# Side-chain recognition between a minibinder and a DUF4125 protein

The target is a DUF4125 domain-containing protein from Eubacteriales.

Target sequence: MRFINDKFKRRDGHKDELINRIIDMEWSMFDQVVNIGGRAPCQDDEWTFYVMRFSQFAAFDDATLQSYEQDLLEIQAAGRNIITEKYGYMMEYTDQVYFDREIKSALPQISSEKNAMVDCIVNKLMDFEKVFAERYPILGSRSRPLQGTKTGGVSFHIYTIGELKTYSLRTLELYYRHIAGIDPADELHNPSFVIHRIMTRFYGYGSMDDAEARILRKR

Starting minibinder sequence: MKDYEDLFQGPLQNFETFGYLAYLLYKNKDSPELFEKAKSELKSFLKYLKEKGFPSKRVEEYLKRF

Computed backbone of the complex, before any changes:
Amino acid sequence: MRFINDKFKRRDGHKDELINRIIDMEWSMFDQVVNIGGRAPCQDDEWTFYVMRFSQFAAFDDATLQSYEQDLLEIQAAGRNIITEKYGYMMEYTDQVYFDREIKSALPQISSEKNAMVDCIVNKLMDFEKVFAERYPILGSRSRPLQGTKTGGVSFHIYTIGELKTYSLRTLELYYRHIAGIDPADELHNPSFVIHRIMTRFYGYGSMDDAEARILRKR
Amino acid sequence: MKDYEDLFQGPLQNFETFGYLAYLLYKNKDSPELFEKAKSELKSFLKYLKEKGFPSKRVEEYLKRF
Repeated sequence: MRFINDKFKRRDGHKDELINRIIDMEWSMFDQVVNIGGRAPCQDDEWTFYVMRFSQFAAFDDATLQSYEQDLLEIQAAGRNIITEKYGYMMEYTDQVYFDREIKSALPQISSEKNAMVDCIVNKLMDFEKVFAERYPILGSRSRPLQGTKTGGVSFHIYTIGELKTYSLRTLELYYRHIAGIDPADELHNPSFVIHRIMTRFYGYGSMDDAEARILRKR
Repeated sequence: MKDYEDLFQGPLQNFETFGYLAYLLYKNKDSPELFEKAKSELKSFLKYLKEKGFPSKRVEEYLKRF
């Protein structure tokens, strides 16, 4: 089992250590994904994986993180892979006929209650990202489009639904409890602002304003 | 500052799209129709990266494998 190199890890308190344990389990599953001709280039980029996942989990509260760690432990014990399951759920929105025929029966089944919770969470997360993109249009323009596009790329909507479907219903309920009352205009607590603020620090920018200005100049 | 000018200079979410499309090719490797469809999607992703000015070199190199 391969874990993220310790040199990349942040260790500022209990929450960072909880996130590190989660990321190590996710990385070991990502590392195991089989591709044509050996490894995909992204499977050798531990730093980008860590930054991406750390930034996402920093916007979760402790209760949600603890529940998700338990989800991952159960998946690991069952010999399942959360990364390929996420990709499978995404296929419902990229090729529904193929998904229904070839993929759906091999995935954990999603109850109507869980589907409804995923939809509630996705709608809230899309509101957060929309407000972020209005505040920081340059950073927003380099993020996933909110919905499907005419050309390549998986939308924020598709990616987010695929990932949320891999969570247990208990984890989804805890996460919704955490985010439901957050005002999208609250830049301190809106998850999209939290995530992007942390990502810009990892890339060496002094602030999101600094990142916005410098990325615009590179264009 | 770390140099991610290739695939990952843009939003980190392009990392996940590449991983997804690579897996889709593998999943469909034994179906010529579905494999060509997955390859076409990867080519569309490459076009998207170039149109947005995101790094595309690793995707181009990966496409050369098949």

All structures here, and all verdicts on whether a mutation strengthens, weakens or preserves binding, are computed rather than measured.

## Helix 1 and the aromatic contacts

The first design carries Y4T in the binder's helix 1 and Y26W in helix 2, and is predicted to bind about as well as the starting sequence. Threonine gives up the tyrosine's contacts with target W47 and Y203, while tryptophan covers the same target loop residues as before, V34, N35 and I36. The larger ring finds no new partner. The starting sequence remains the template, the best design so far and the one that receives the next mutations.

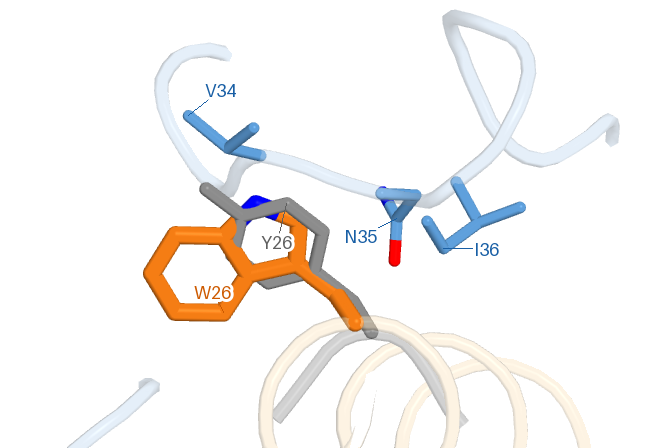
Y26W beside target V34, N35 and I36, with the old side chain gray, the new one orange and target residues blue. In every panel, a dashed line is a polar contact in that particular model; some don't hold up in repeat predictions, and the text doesn't count them.

K2W in helix 1, paired with Y62L in helix 4, is predicted to weaken binding. In the template, binder K2 forms a salt bridge with target D45 and leans on target W47, while binder Y62 only grazes the target loop around I36 and P41. The new design cannot be placed reliably. Losing the charge pair is a plausible cost, but either mutation could be responsible.

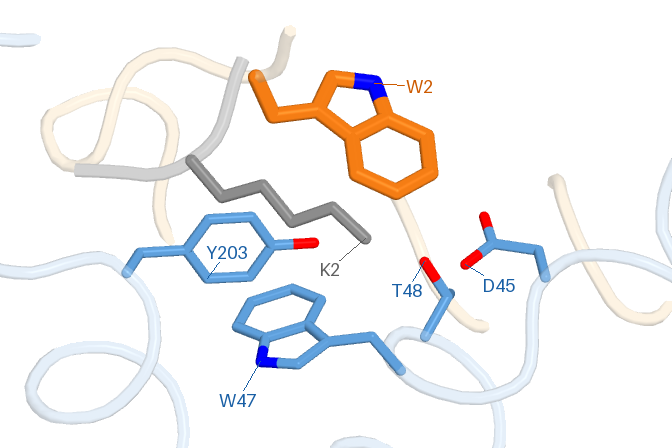
K2W superposed on the template's pose, with target D45, W47, T48 and Y203.

Y4F and the helix 2 mutation F15L are predicted to be tolerated together. The template's F15 sits in a largely nonpolar patch formed by target F30, C42, T48, F49 and M52. The new pose is uncertain, but both changes are conservative: position 4 keeps a ring and position 15 stays hydrophobic. With no gain, neither is kept.

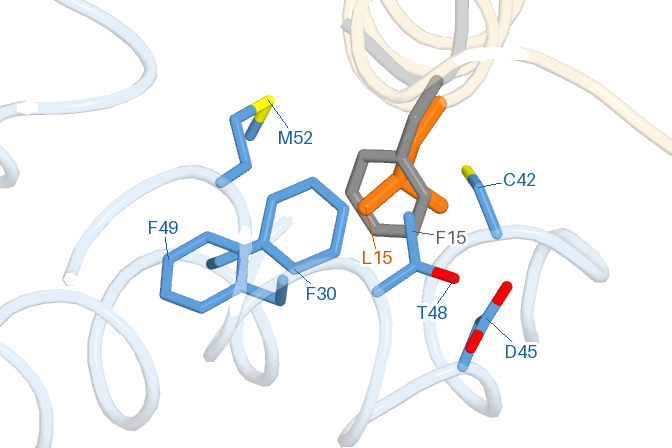
F15L among target F30, C42, D45, T48, F49 and M52.

Trimming two helix 3 rings with F45A and Y48A is expected to hurt. In the template they rest against target G153 and T151, respectively, across gaps that a methyl group is unlikely to span. The rings may also support the binder's own fold, and without a dependable model of this complex the two explanations cannot be separated.

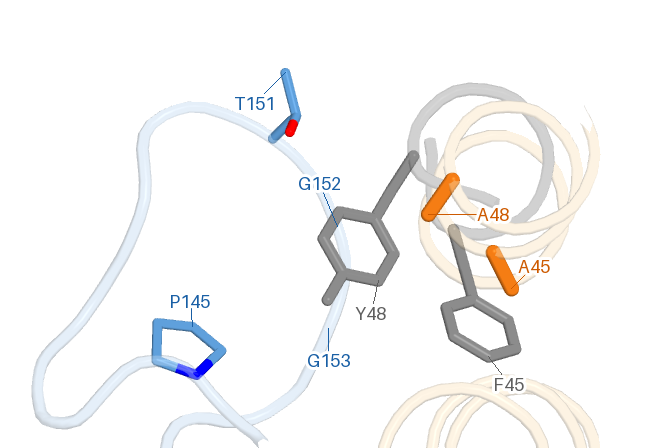
F45A and Y48A superposed on the template's pose, near target P145, T151, G152 and G153.

## Helix 2 and its flanking contacts

L12Y and Y20F, both in helix 2, leave predicted binding essentially unchanged. Position 12 trades target M52 for H196 while staying against target M199. Position 20 loses its hydrogen bond to target T94, but the ring still lies among target Y87, M90, M91 and T94 and also reaches V154. This suggests that the ring matters more than its hydroxyl.

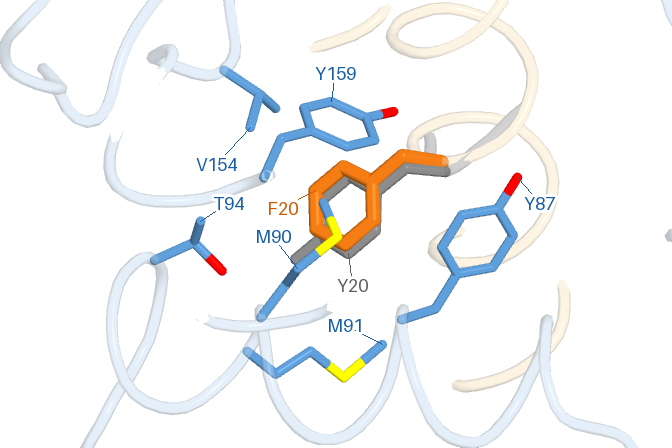
Y20F with target Y87, M90, M91, T94, V154 and Y159.

A design with L12D and L25E, two new acids in helix 2, is predicted to bind worse. The template's L12 nestles against target M52 and M199, whereas its L25 merely brushes target I36. No trustworthy pose emerges. Since tyrosine appears acceptable at position 12, the trouble may be the cost of stripping water from a carboxylate beside methionines, though L25E could contribute.

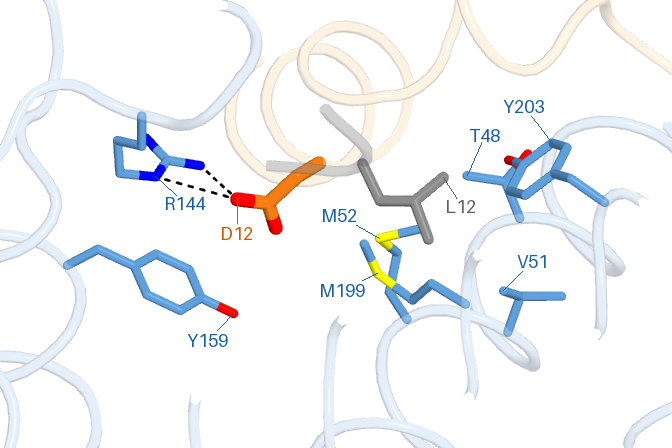
L12D amid target T48, V51, M52, R144, Y159, M199 and Y203.

Y4W, together with F54Q in the loop after helix 3, is predicted to be neutral. The original rings touch target W47 and Y203 from position 4, and target R142 from position 54; where their replacements lie is unclear. Position 4 has now accepted threonine, phenylalanine and tryptophan, so it seems undemanding.

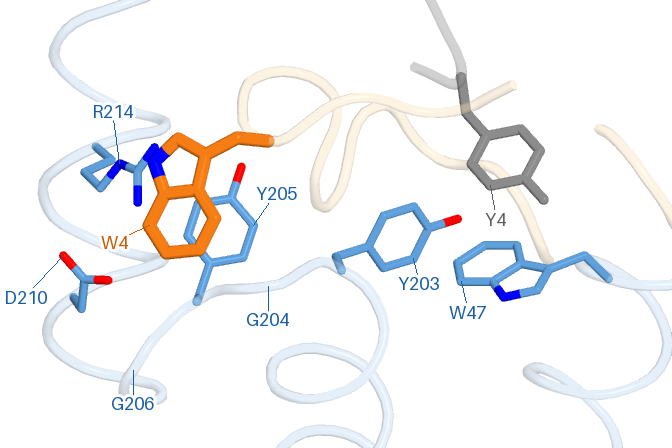
Y4W superposed on the template's pose, with target residues including W47, Y203, Y205 and R214.

Combining F15Y with K37I in helix 3 is predicted to diminish binding, and the starting sequence stays the template. The design's placement is doubtful, so only the old contacts offer clues. Tyrosine would bring a hydroxyl into the patch around target F30, F49 and M52, where nonpolar leucine is tolerated. Isoleucine cannot maintain the salt bridge from binder K37 to target D95.

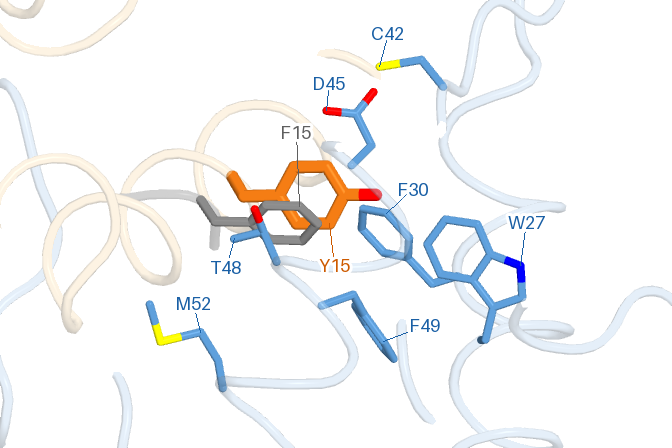
F15Y with target W27, F30, C42, D45, T48, F49 and M52.

## The target's I36 loop and F30 patch

Q9I, in the loop before helix 2, and Y26Q are together predicted to boost binding greatly. Where binder Q9 only skims target R142, isoleucine settles against target L139, S143 and H196. Glutamine at position 26 retains contact with target V34 and N35 and adds a hydrogen bond to the backbone of I36, a pairing that suits a flexible amide beside a loop. Binder E16 and T17 also gain backbone hydrogen bonds to target Y159. Neither mutation can claim the credit alone, and both enter the new template.

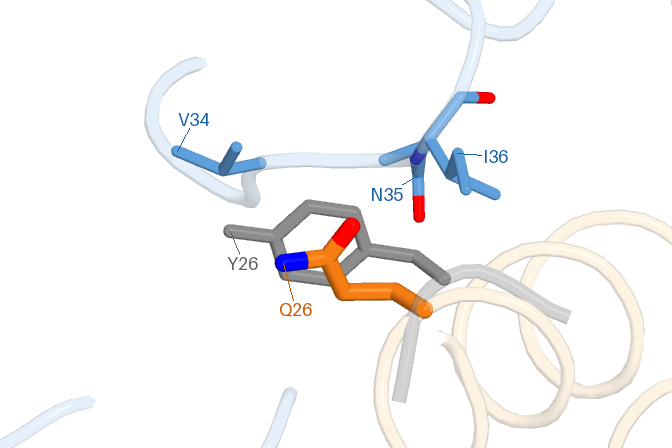
Y26Q beside target V34, N35 and I36.

On this template, E5K in helix 1 and F15L are predicted to be tolerated. The charge reversal removes a salt bridge to target K218. Leucine keeps target F30, C42, D45 and T48 but no longer reaches F49 or M52. New hydrogen bonds from binder T17 and K52 to target R144 and R142, respectively, may offset the losses.

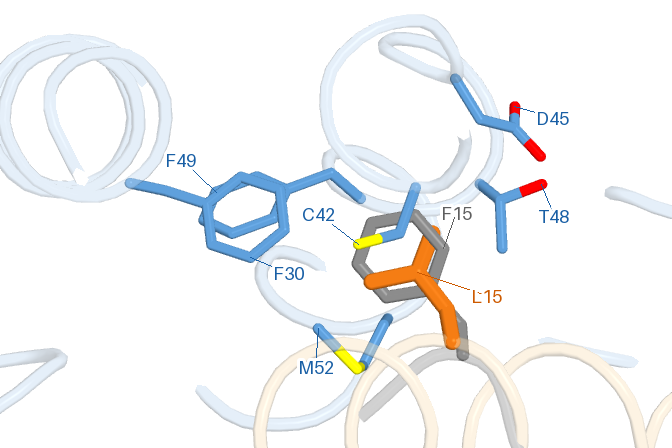
F15L against target F30, C42, D45, T48, F49 and M52.

Pairing F15L with Q13I, also in helix 2, is expected neither to help nor to hurt, and the template stands. Isoleucine loses the glutamine's hydrogen bond to the backbone of target R144 and makes only glancing contact. Leucine this time favors target T48, F49 and M52. It apparently covers only part of the patch that phenylalanine spans, at little predicted cost.

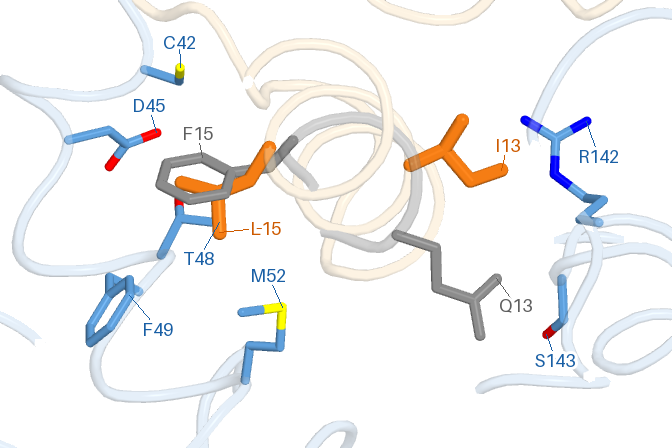
F15L and Q13I with target C42, D45, T48, F49, M52, R142 and S143.

G19H in helix 2, with R58S in helix 4, is predicted to be damaging. Glycine scarcely meets the target, whereas histidine contacts target F30, V33, C42 and Q43 and hydrogen-bonds to Y87. Serine stays against target P41 but loses the arginine's salt bridge to target D45. Added contact is not necessarily favorable: the histidine may crowd a close approach, the lost charge pair may matter, or both.

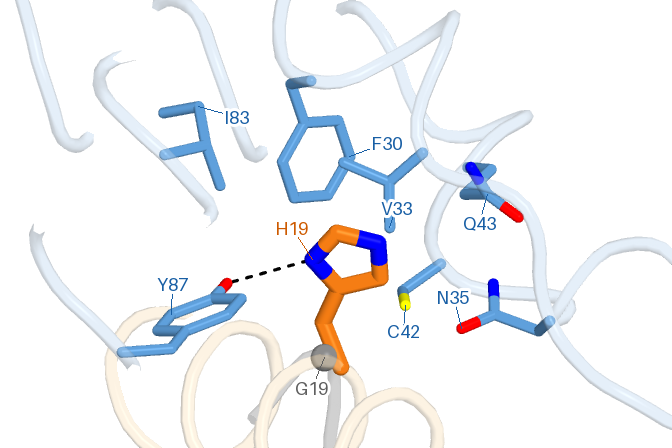
G19H among target F30, V33, N35, C42, Q43, I83 and Y87.

## Target Y98 and the stretch from V34 to D45

N28A, at the end of helix 2, and R58Q are predicted to weaken binding. Alanine forfeits the hydrogen bond and packing with target Y98. Glutamine, like serine, preserves contact with target P41 but cannot form a salt bridge to target D45. That shared loss suggests a role for the arginine, although it is never mutated alone.

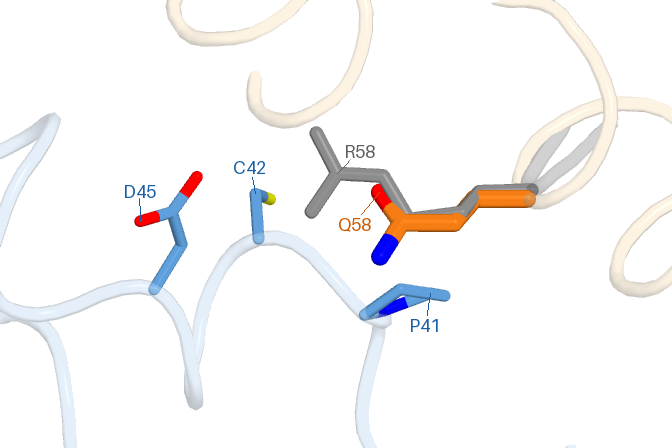
R58Q beside target P41, C42 and D45.

With the reversion Q26Y and the helix 3 mutation L34M, the design is predicted to bind far worse. Tyrosine again lies along target V34, N35 and I36, without the glutamine's hydrogen bond to the backbone. Methionine abandons the leucine's contact with target Y98 and hardly reaches target D95. Binder I9 is still present, so the result fits an important role for Q26, but L34M may share the blame.

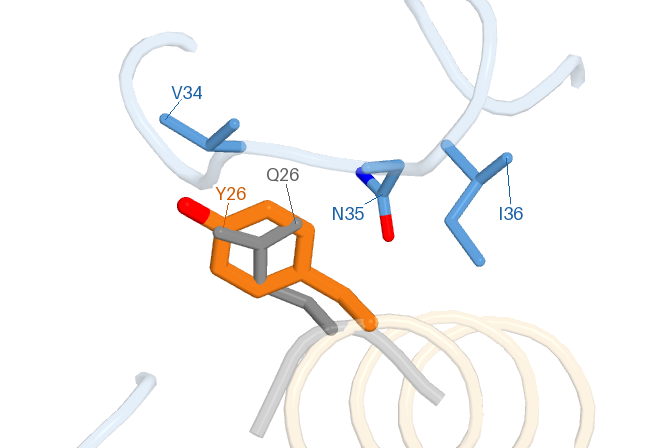
Q26Y along target V34, N35 and I36.

F35Y in helix 3 and R65A in helix 4 are expected to hurt severely. In the template, binder F35 presses on target I36, and binder R65 hydrogen-bonds to the backbone of target G37 and R39. The new complex is too uncertain to interpret directly. Alanine cannot supply those side-chain bonds, and a hydroxyl may sit poorly beside isoleucine, so both mutations could loosen the same target loop.

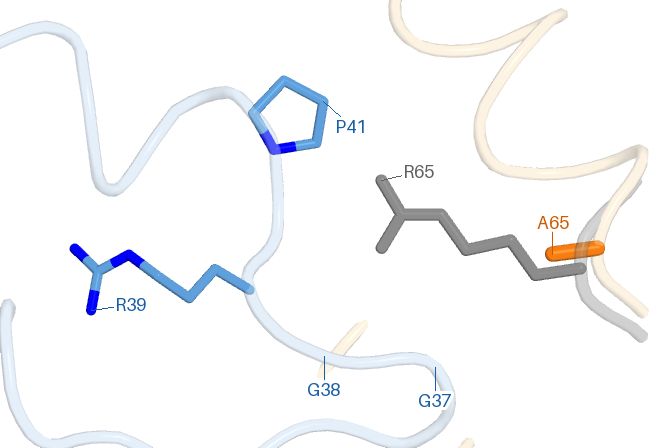
R65A with target G37, G38, R39 and P41.

L7D in helix 1, combined with Y62H, is predicted to diminish binding sharply. Aspartate gains a salt bridge to target R142, where leucine has no lasting contact. Histidine, however, only skirts the target loop, losing the tyrosine's hydrogen bond to the I36 backbone and its close fit against A40 and P41. That loss may outweigh the new charge pair, or the aspartate may itself unsettle helix 1. The template still carries only Q9I and Y26Q.

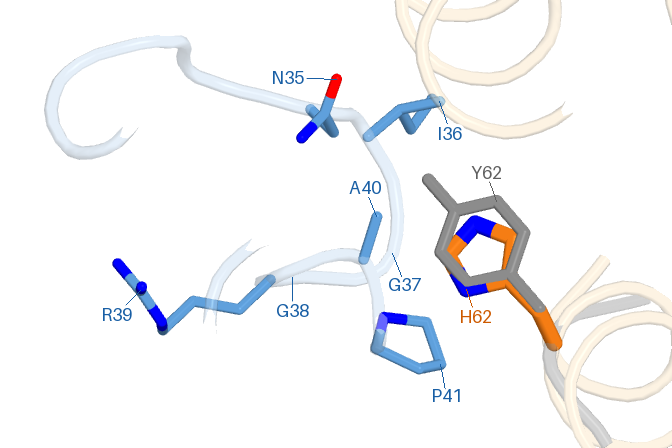
Y62H beside the target loop from N35 to P41.

## The central face of helix 2

Q13N and F18M, both in helix 2, are predicted to be advantageous. The pose shifts, and position 13 exchanges its hydrogen bond to target R144 for one to the backbone of target V154, plus a backbone-to-backbone bond with target S143. It also fits against target P145 and Y159. Methionine keeps the phenylalanine's contact with target P41 and extends to C42, while binder T17 gains a hydrogen bond to the target V154 backbone. The shorter amide and more flexible hydrophobe may together seat the helix better. This design becomes the template.

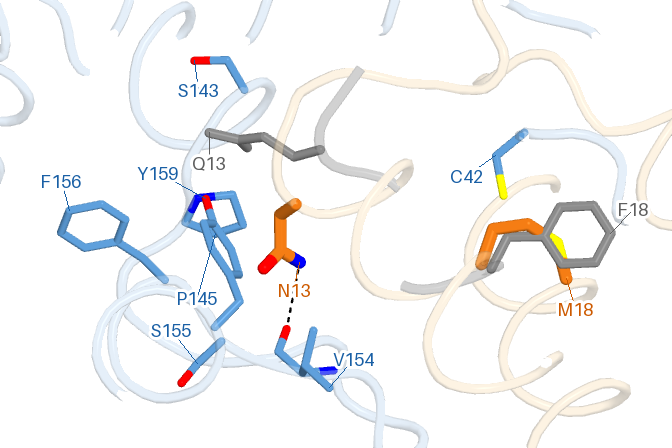
Q13N and F18M with target C42, S143, P145, V154, S155, F156 and Y159.

G19H and Y23F, one helical turn apart, are predicted to weaken binding greatly. Histidine again enters the space among target F30, V33, C42, Q43 and Y87. Phenylalanine keeps target Y87 and M91 but trades G88 for T84. The binder shifts, losing its T17 hydrogen bond to target V154 and its M18 contact with target C42. Both designs containing H19 fare worse, suggesting that bulk here disturbs the helix, although Y23F may add to the damage. Neither mutation is kept.

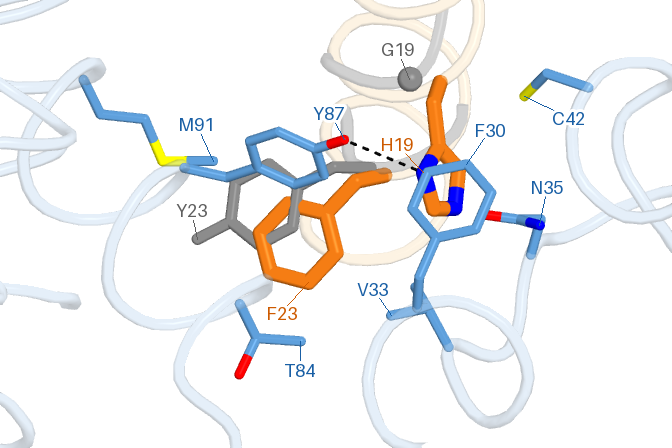
G19H and Y23F with target F30, V33, N35, C42, T84, Y87 and M91.

## The interface as a whole

The best design overall carries Q9I, Q13N, F18M and Y26Q. It is predicted to bind far better than the starting sequence, and its interface is modelled with confidence.

Final sequence: MKDYEDLFIGPLNNFETMGYLAYLLQKNKDSPELFEKAKSELKSFLKYLKEKGFPSKRVEEYLKRF

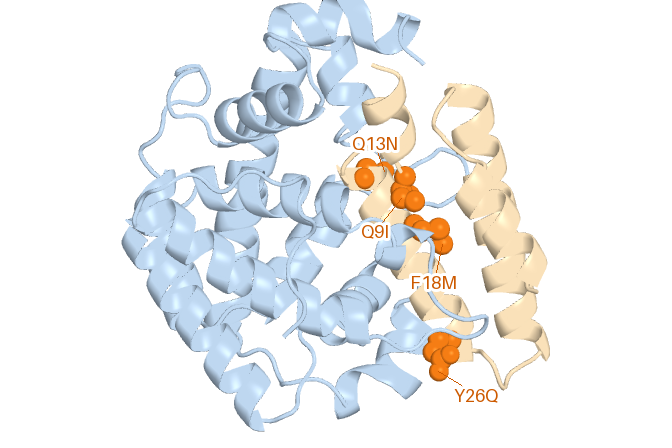
The whole final complex, with the target pale blue, the binder pale orange and side chains that differ from the start as orange spheres.

The predictions favor a binder whose helix 2 lays hydrophobic side chains against the target: L12 by target M52 and M199, F15 in the target's F30 patch, M18 by target P41 and C42, and rings at positions 20 and 23 by target Y87. Leucine is tolerated at position 15. Isoleucine at position 9 belongs to the most beneficial pair, though its partners change, and it ends up beside target P41 and D45.

They also favor polar side chains that hydrogen-bond to the backbone of target loops: binder N13 and T17 to target V154, binder Q26 to target I36, and binder R65 to target G37 and R39. Binder F35 and Y62 add aromatic contact along the target's I36 loop, whereas positions 4 and 5 appear permissive.

The changes to avoid are inferred from paired mutations. The predictions disfavor an acid at binder position 12, a hydroxyl on the ring at 15, histidine in place of G19, and alanines at 45 and 48. They likewise disfavor giving up the positive charges at 2, 37 and 58, the contacts of N28 and L34 with target Y98, or the hydrogen bonds to the backbone of the target's I36 loop.